The target was an ArsR family transcriptional regulator from the TACK group.

Target sequence: MSGDAVGETKVKILKALADPTRLQILEHLKDGERCVCELIPAVGKAQSTTSKHLDILYDAGIVDRRVEGRRTLYRVKNPKVFEVLKLIESIALEELMRVARALEEMKKLTEQATTS

Starting antibody, with heavy and light chains each numbered sequentially: VH: EVQLQESGPSLVKPSQTLSLTCSVTGDPVDIGYQSWIRKFPGNKLEYMGYIPSSGSAIYHPSLKSRISITRDTSKNQYYLQLNSVTTEDTATYYCARRRLKYWGQGTSVTVSS VL: DIVLTQSPATLSVTPGDSVSLSCRASQSVDAALHWYQQKSHESPRLLIKYADSLLSGIPSRFSGSGSGTDFTLSINSVETEDFGMYFCQQSIQQIYTFGGGTKLEIK

Predicted complex (target, then binder):
Amino acid sequence: MSGDAVGETKVKILKALADPTRLQILEHLKDGERCVCELIPAVGKAQSTTSKHLDILYDAGIVDRRVEGRRTLYRVKNPKVFEVLKLIESIALEELMRVARALEEMKKLTEQATTS
Amino acid sequence: EVQLQESGPSLVKPSQTLSLTCSVTGDPVDIGYQSWIRKFPGNKLEYMGYIPSSGSAIYHPSLKSRISITRDTSKNQYYLQLNSVTTEDTATYYCARRRLKYWGQGTSVTVSS
Amino acid sequence: DIVLTQSPATLSVTPGDSVSLSCRASQSVDAALHWYQQKSHESPRLLIKYADSLLSGIPSRFSGSGSGTDFTLSINSVETEDFGMYFCQQSIQQIYTFGGGTKLEIK
Repeated sequence: MSGDAVGETKVKILKALADPTRLQILEHLKDGERCVCELIPAVGKAQSTTSKHLDILYDAGIVDRRVEGRRTLYRVKNPKVFEVLKLIESIALEELMRVARALEEMKKLTEQATTS
Repeated sequence: EVQLQESGPSLVKPSQTLSLTCSVTGDPVDIGYQSWIRKFPGNKLEYMGYIPSSGSAIYHPSLKSRISITRDTSKNQYYLQLNSVTTEDTATYYCARRRLKYWGQGTSVTVSS
Repeated sequence: DIVLTQSPATLSVTPGDSVSLSCRASQSVDAALHWYQQKSHESPRLLIKYADSLLSGIPSRFSGSGSGTDFTLSINSVETEDFGMYFCQQSIQQIYTFGGGTKLEIK
């Protein structure tokens, strides 16, 4: 029972994180709460699109929200999500560096062949 | 309790580099945004830039060519480096965190021959 | 850059007076405008976030209003500890800007 529920929740979280706009939203929430008014211009999308992304993050349990007067404020629910994203970024950087070194080696071999 | 303390020189000569340290207690420096603000003579405040959790700092456009904001998580400190200073950089410098909720006491820096 | 224009530059009052300080933005900042107090030889202190939300520990004589481009900080019955500089700040952009300040001084 709990193993299946944890697995389903893990997939839901991963799917919610798999979007450039939602990652951008999370970056802007690192310091604490922000109102929707701050998030819309920060991500450069229409209000309705930004709201849909926020709903996806909320439904996955990644962010919480509260109403204060006429404003909706969003915050990250569990900051461990940023530790996960930091590790993913590290993996991505290592792969990009490996590809860059391979391309530079190919360039050197091509230059040697044309000058010899 | 979150506390911030600026340290560095109070006098720097023109064309030199200004280097300041913000020492943070009660909160890790790799969470959230770590900001630098300065207050000029005449009470004008300027947000100089910040370093987010990702480590990719963002700077005021007028300073972008000569500013650097970095951090050291093992010391729980973050830093300001401002290159090629002029007398126009004379100001009180503040570090701030948590969307400018927490501020250091400020450190006065004079750029003078 | 969003320019925040504060008026008046100086406001001379007697304790017990009620005052209003103005902040006008060069373009809409929605509700992403915040107010700070800075007394002599102190760091700025956040009073109000998001135009009208008073921070914990700030006296209720402080209040804020506004949205879009026009914002007001009100102090009902000014006390002697209220004298100092007041700044508005926008957070709609990644690089924040501050208003030029209003000095509240004793008449």

All structures here came from a model, and effects on binding were predicted from them rather than measured.

The first variant combined heavy S53D, light A32T and light I92D. In the starting design, the initial template, these positions rested against target K30, E38 and P41, respectively. Binding was expected to be much weaker than the template's. No reliable pose emerged, so contacts could not explain the loss, though aspartate is generally a poor partner for a nonpolar proline ring.

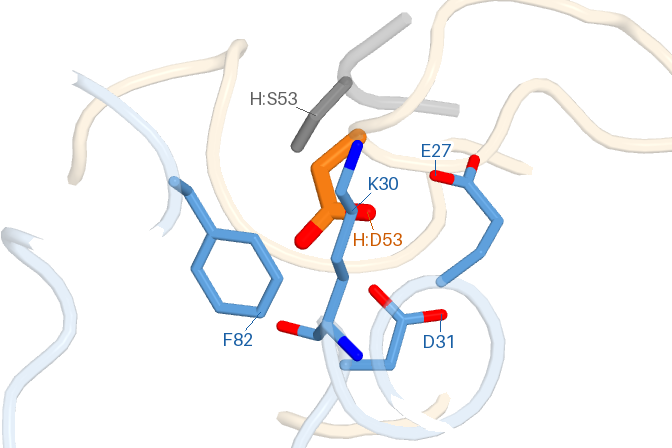
Heavy S53D near target E27, K30, D31 and F82, with the variant laid onto the template's pose (old side chain gray, new orange, target blue). The close-ups each come from a single predicted structure, whose polar contacts are dashed; only those that persist from model to model count as bonds in the text.

Heavy S53D was next paired with light S91T and Y96T. Heavy S53 lay against target K30, light S91 hydrogen-bonded to target E38, and light Y96 grazed target R34. According to the model, binding was essentially unaffected, and the template stayed. Heavy D53 formed a salt bridge with target K30 but sat near the acidic E27, so attraction and repulsion may have cancelled. Light T91 kept the hydrogen bond, presumably because threonine also has a hydroxyl.

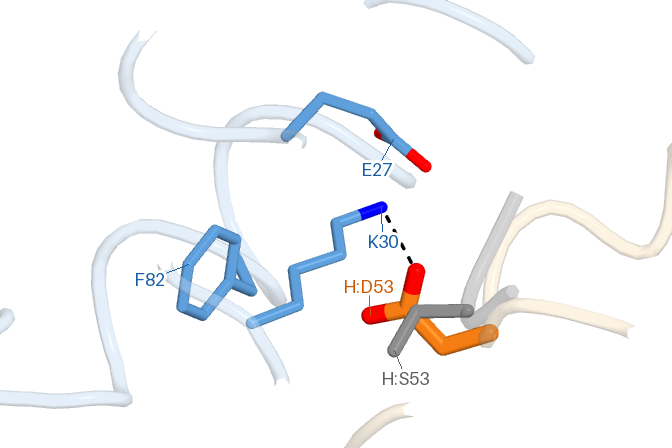
Heavy S53D with target E27, K30 and F82.

Heavy Y33W and S54G came with light A31D. Heavy Y33 packed against target D31 and made a backbone hydrogen bond to it, heavy S54 brushed target E27 and E89, and light A31 touched target R71. The binding call was a predicted gain, and this variant became the template. Heavy W33 kept the tyrosine's contacts, and its larger ring also reached target H28 and R34. Heavy G54 made a backbone hydrogen bond to target E27, while light D31 formed salt bridges with target R70 and R71. Broader packing and complementary charge could both have helped.

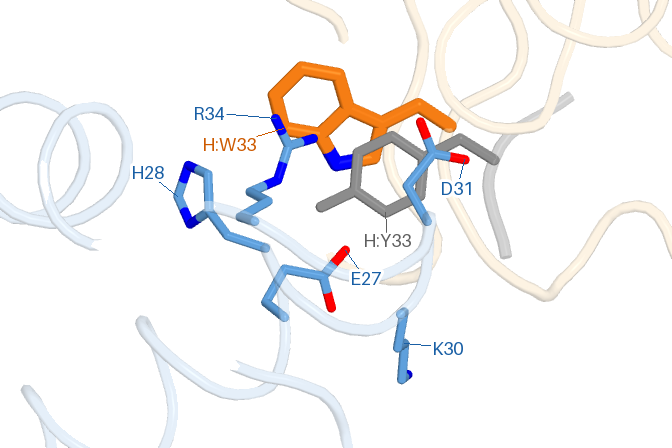
Heavy Y33W with target E27, H28, K30, D31 and R34.

Heavy G32R and light I92G altered a glycine that skimmed target K30 and D31 and an isoleucine packed against target C37 and P41. Predicted binding was weaker than the template's. Heavy R32 brought positive charge close to target K30, and light G92 retained only a faint contact with target P41. Repulsion and lost packing were both plausible causes.

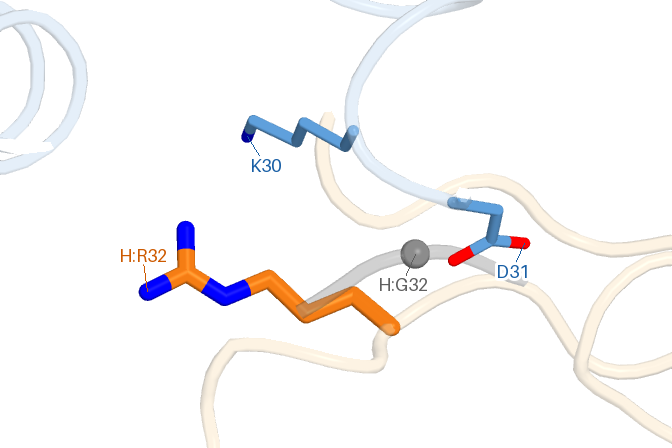
Heavy G32R with target K30 and D31.

Another variant carried heavy G54D, light D31E and light Y50L. Heavy G54 bonded to target E27, and light D31 paired with target R70 and R71. Light Y50 packed against target C35, E38, R71 and L73, hydrogen-bonding to the first three. In the model, binding decreased sharply. Light L50, lacking the ring and hydroxyl, lost target E38 and L73 and the bond to C35. Light E31 bridged only to target R71, and heavy D54 faced the like-charged target E27. Each edit may have contributed.

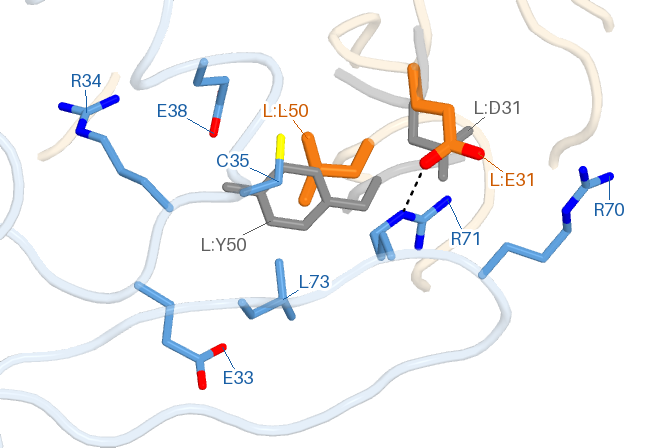
Light Y50L and D31E with target E33, R34, C35, E38, R70, R71 and L73.

Heavy R98T was tried with light D30L and Y96H. Heavy R98 lightly touched target K30 and D31, light D30 contacted target C37 and formed a salt bridge with R70, and light Y96 grazed target R34. The computed call was a loss. Light L30 kept the packing but could not pair with the arginine, and light H96 had no stable contact. These losses apparently outweighed a new backbone hydrogen bond from heavy T98 to target D31.

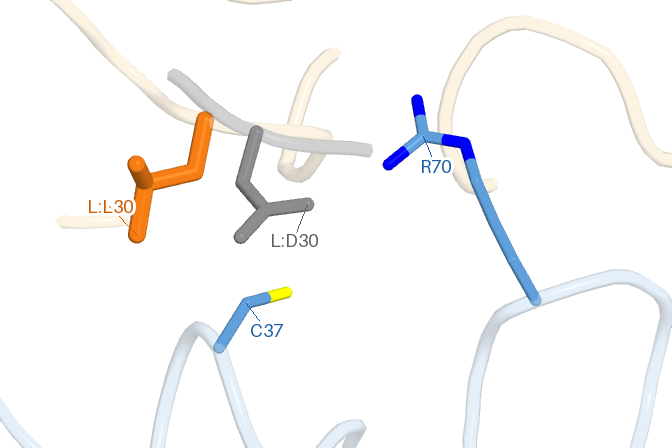
Light D30L with target C37 and R70.

Heavy R99Q was combined with light I92F. The arginine engaged target D31 and E33 and formed a salt bridge with E38, but lay close to the positive R34. The isoleucine covered target C37 and P41. Binding was expected to be stronger, and both edits entered the template. Heavy Q99 gave up the salt bridge but hydrogen-bonded to the backbone of target D31, G32 and E33, and light F92 packed against target P41. Heavy R98 also gained a bond to target K30's backbone, and light Y96 one to target R34. A neutral amide probably suited this loop by satisfying its backbone without repelling R34, although the phenylalanine may have shared the credit.

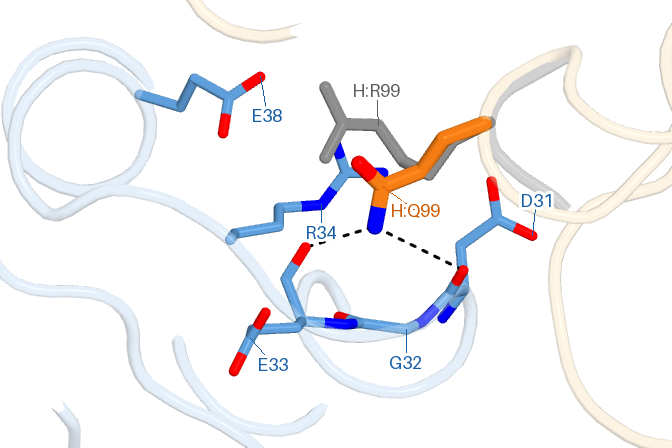
Heavy R99Q with target D31, G32, E33, R34 and E38.

Heavy Q99M, light D31G and light F92L changed the residues holding the target's D31 to R34 loop, its R70 and R71, and its P41, respectively. The model predicted a steep drop in binding. It found no trustworthy pose, leaving the cause uncertain, but methionine cannot reproduce an amide's hydrogen bonds and glycine cannot form salt bridges.

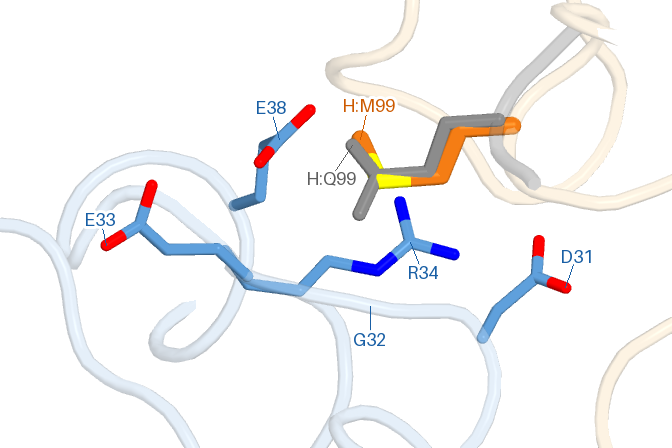
Heavy Q99M with target D31, G32, E33, R34 and E38.

Light Y50W and F92H replaced the tyrosine nestled among target C35, E38, R71 and L73 and the phenylalanine on target P41. The predicted call was a large loss. There was no dependable pose to inspect. Tryptophan is bulkier than tyrosine and lacks its hydroxyl, so staying aromatic may not have been enough, and the more polar histidine could also have hurt.

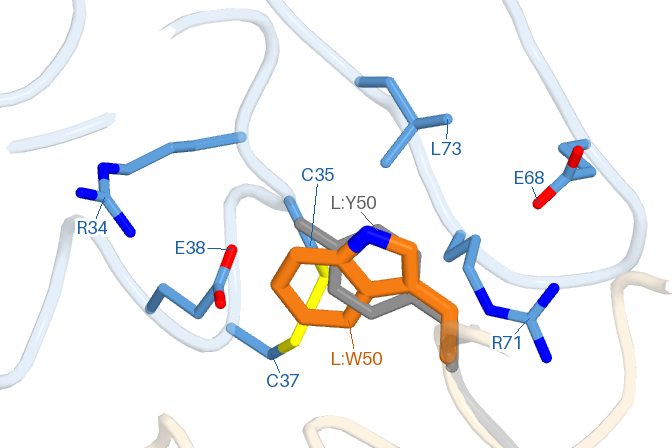
Light Y50W near target R34, C35, C37, E38, E68, R71 and L73, with the variant laid onto the template's pose.

Light H34D, S91V and Y96K came together. Light H34 brushed target E38, light S91 hydrogen-bonded to it, and light Y96 bonded to target R34. Expected binding was far below the template's. Light V91 could only pack against target E38, light K96 lost target R34, and light D34 made no lasting contact. Heavy R98 and Q99 also lost hydrogen bonds, suggesting that the disruption spread across both chains.

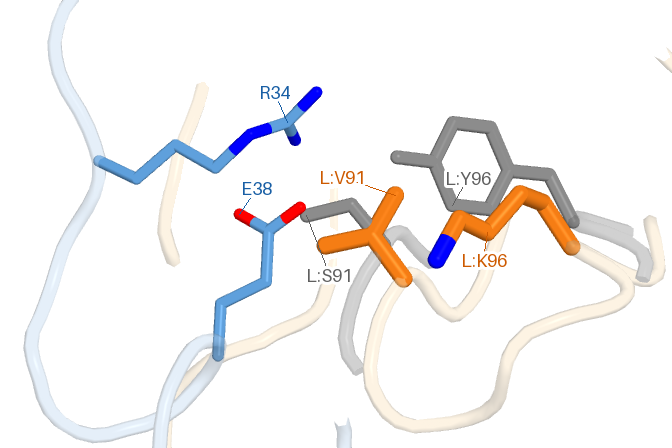
Light S91V and Y96K with target R34 and E38.

Heavy D30Y and light S91D edited the salt bridge partner of target K86 and the hydroxyl bonded to target E38. According to the model, binding fell greatly. No pose was credible, but an aspartate at light 91 would probably have set one negative charge against another.

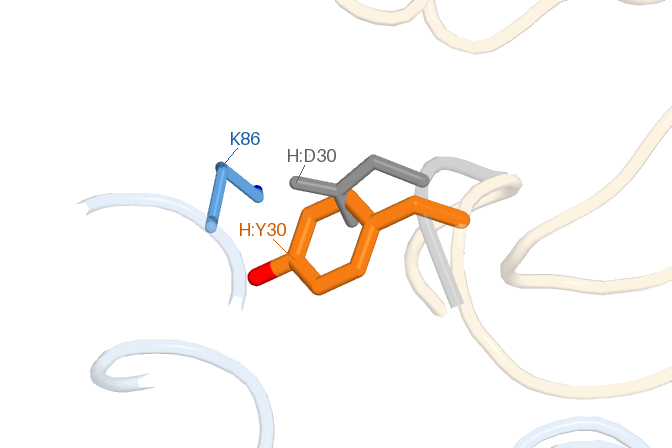
Heavy D30Y near target K86, with the variant laid onto the template's pose.

Heavy Q99R was joined by light S91A and F92G, at positions contacting the target's D31 to R34 loop, E38 and P41, respectively. The computed call was a severe loss. The model could not place the antibody reliably. Since arginine at heavy 99 had allowed a pose in earlier designs, removing the light chain's hydroxyl and ring may have mattered more.

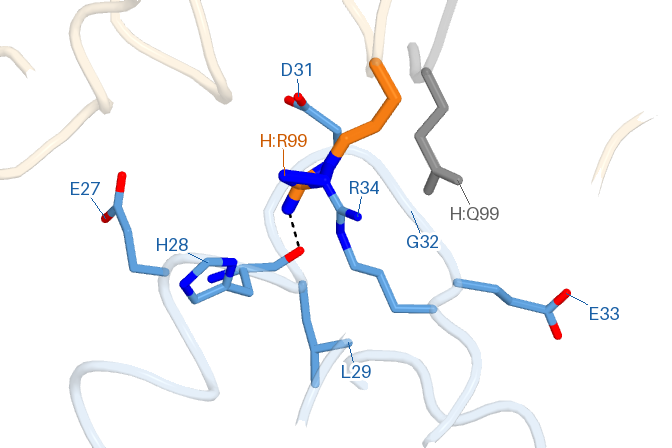
Heavy Q99R with target E27, H28, L29, D31, G32, E33 and R34.

Heavy W33A and R98N changed the tryptophan spanning target H28, D31 and R34 and the arginine bonded to target K30 and D31. Binding was expected to be much weaker than the template's. Heavy A33 reached only target D31, heavy N98 had no persistent contact, and heavy Q99 lost part of its hold. The shorter side chains probably left this patch poorly filled.

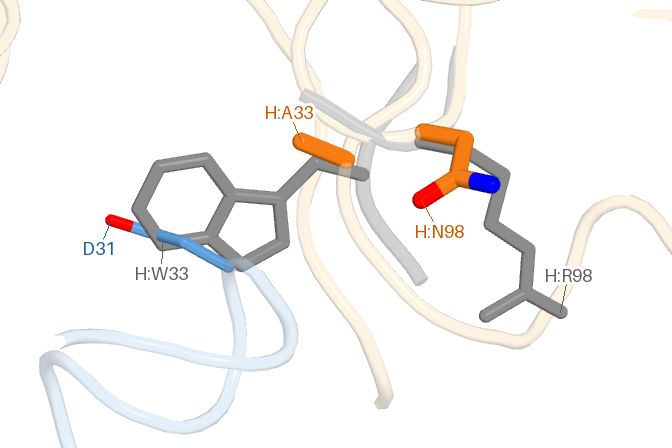
Heavy W33A and R98N near target D31, with the template laid onto the variant's pose.

Heavy I31E was tested with light D30Q and A51V. Of the old residues, only light D30 had a steady contact, against target C37. The model predicted increased binding, and all three edits were carried forward. Light Q30 kept that packing, heavy E31 just reached target K86, and light V51 skimmed target R70 and R71. Heavy W33 gained a hydrogen bond to target E27. These small changes did not clearly explain the gain, though a glutamate near a lysine may have helped.

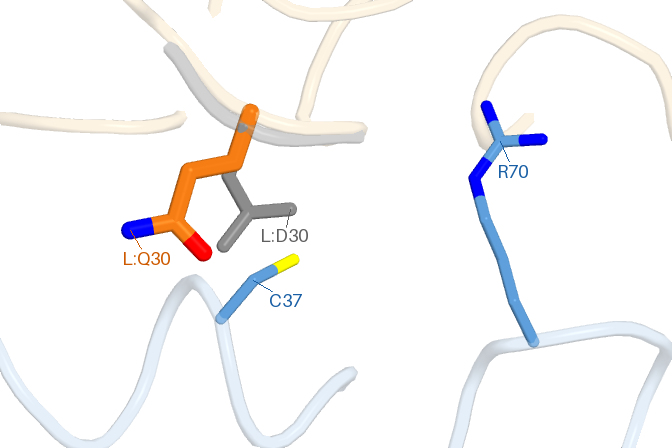
Light D30Q with target C37 and R70.

Heavy D30S and S53M altered the aspartate paired with target K86 and the serine hydrogen-bonded to target E27 and K30. The predicted call was a loss. Heavy S30 no longer held the lysine, and heavy M53 traded its hydrogen bonds for packing against target K30 and F82. The added nonpolar contact apparently did not repay the lost polar ones.

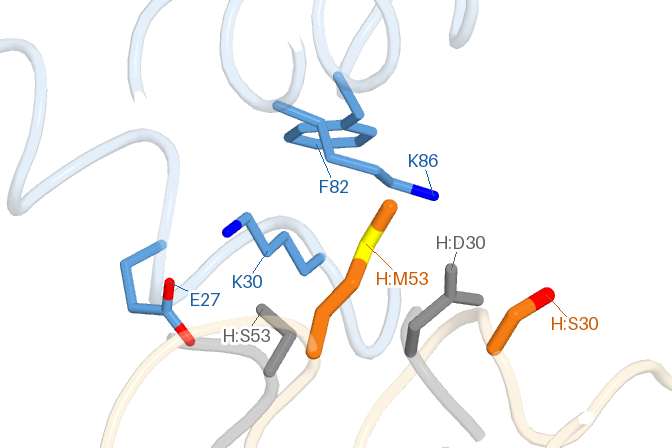
Heavy S53M and D30S with target E27, K30, F82 and K86.

Heavy D30Y returned alongside light S53R. The aspartate bridged to target K86, and the serine hydrogen-bonded to target E68. Binding was expected to be on par with the template's, and the template was kept. Heavy Y30 only grazed target K86, while light R53 formed salt bridges with target E33 and E68 but approached the positive R66. Gains and losses may have balanced. The tyrosine's tolerance here also pointed to light S91D as the likelier problem in their earlier pairing.

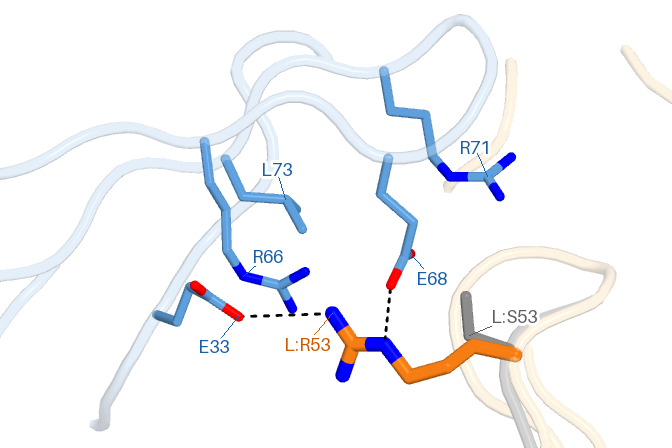
Light S53R with target E33, R66, E68, R71 and L73.

The best design carried heavy I31E, Y33W, S54G and R99Q with light D30Q, A31D, A51V and I92F. It had a confidently modelled interface and was predicted to bind far better than the start.

Final sequence: VH: EVQLQESGPSLVKPSQTLSLTCSVTGDPVDEGWQSWIRKFPGNKLEYMGYIPSGGSAIYHPSLKSRISITRDTSKNQYYLQLNSVTTEDTATYYCARRQLKYWGQGTSVTVSS VL: DIVLTQSPATLSVTPGDSVSLSCRASQSVQDALHWYQQKSHESPRLLIKYVDSLLSGIPSRFSGSGSGTDFTLSINSVETEDFGMYFCQQSFQQIYTFGGGTKLEIK

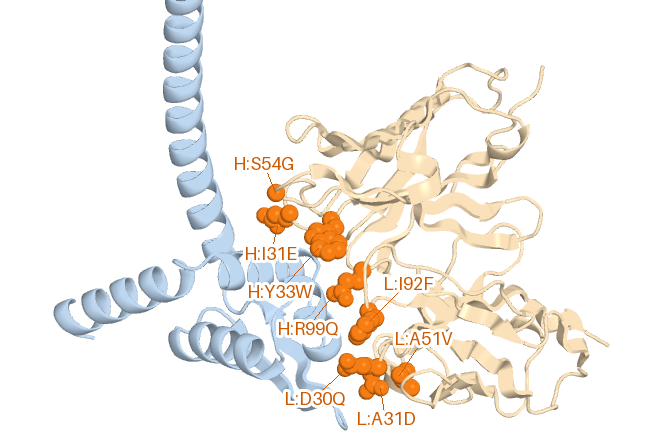
The final complex, with the target pale blue, the binder pale orange and side chains that differ from the start as orange spheres.

Although edits were never tested singly, the predictions favored a consistent pattern. On the heavy chain, the target's E27 to R34 stretch was best served by a large aromatic at 33, a small hydroxyl at 53, arginine at 98 and a neutral amide at 99, with aspartate at 30 facing target K86. On the light chain, they favored tyrosine at 50 and a hydroxyl at 91 for target E38, aspartate at 31 for target R70 and R71, phenylalanine at 92 for target P41, and tyrosine at 96 for target R34. They argued against shrinking the main packing residues, trading hydrogen bonds for nonpolar bulk, and placing an uncompensated like charge beside target E27, K30 or E38.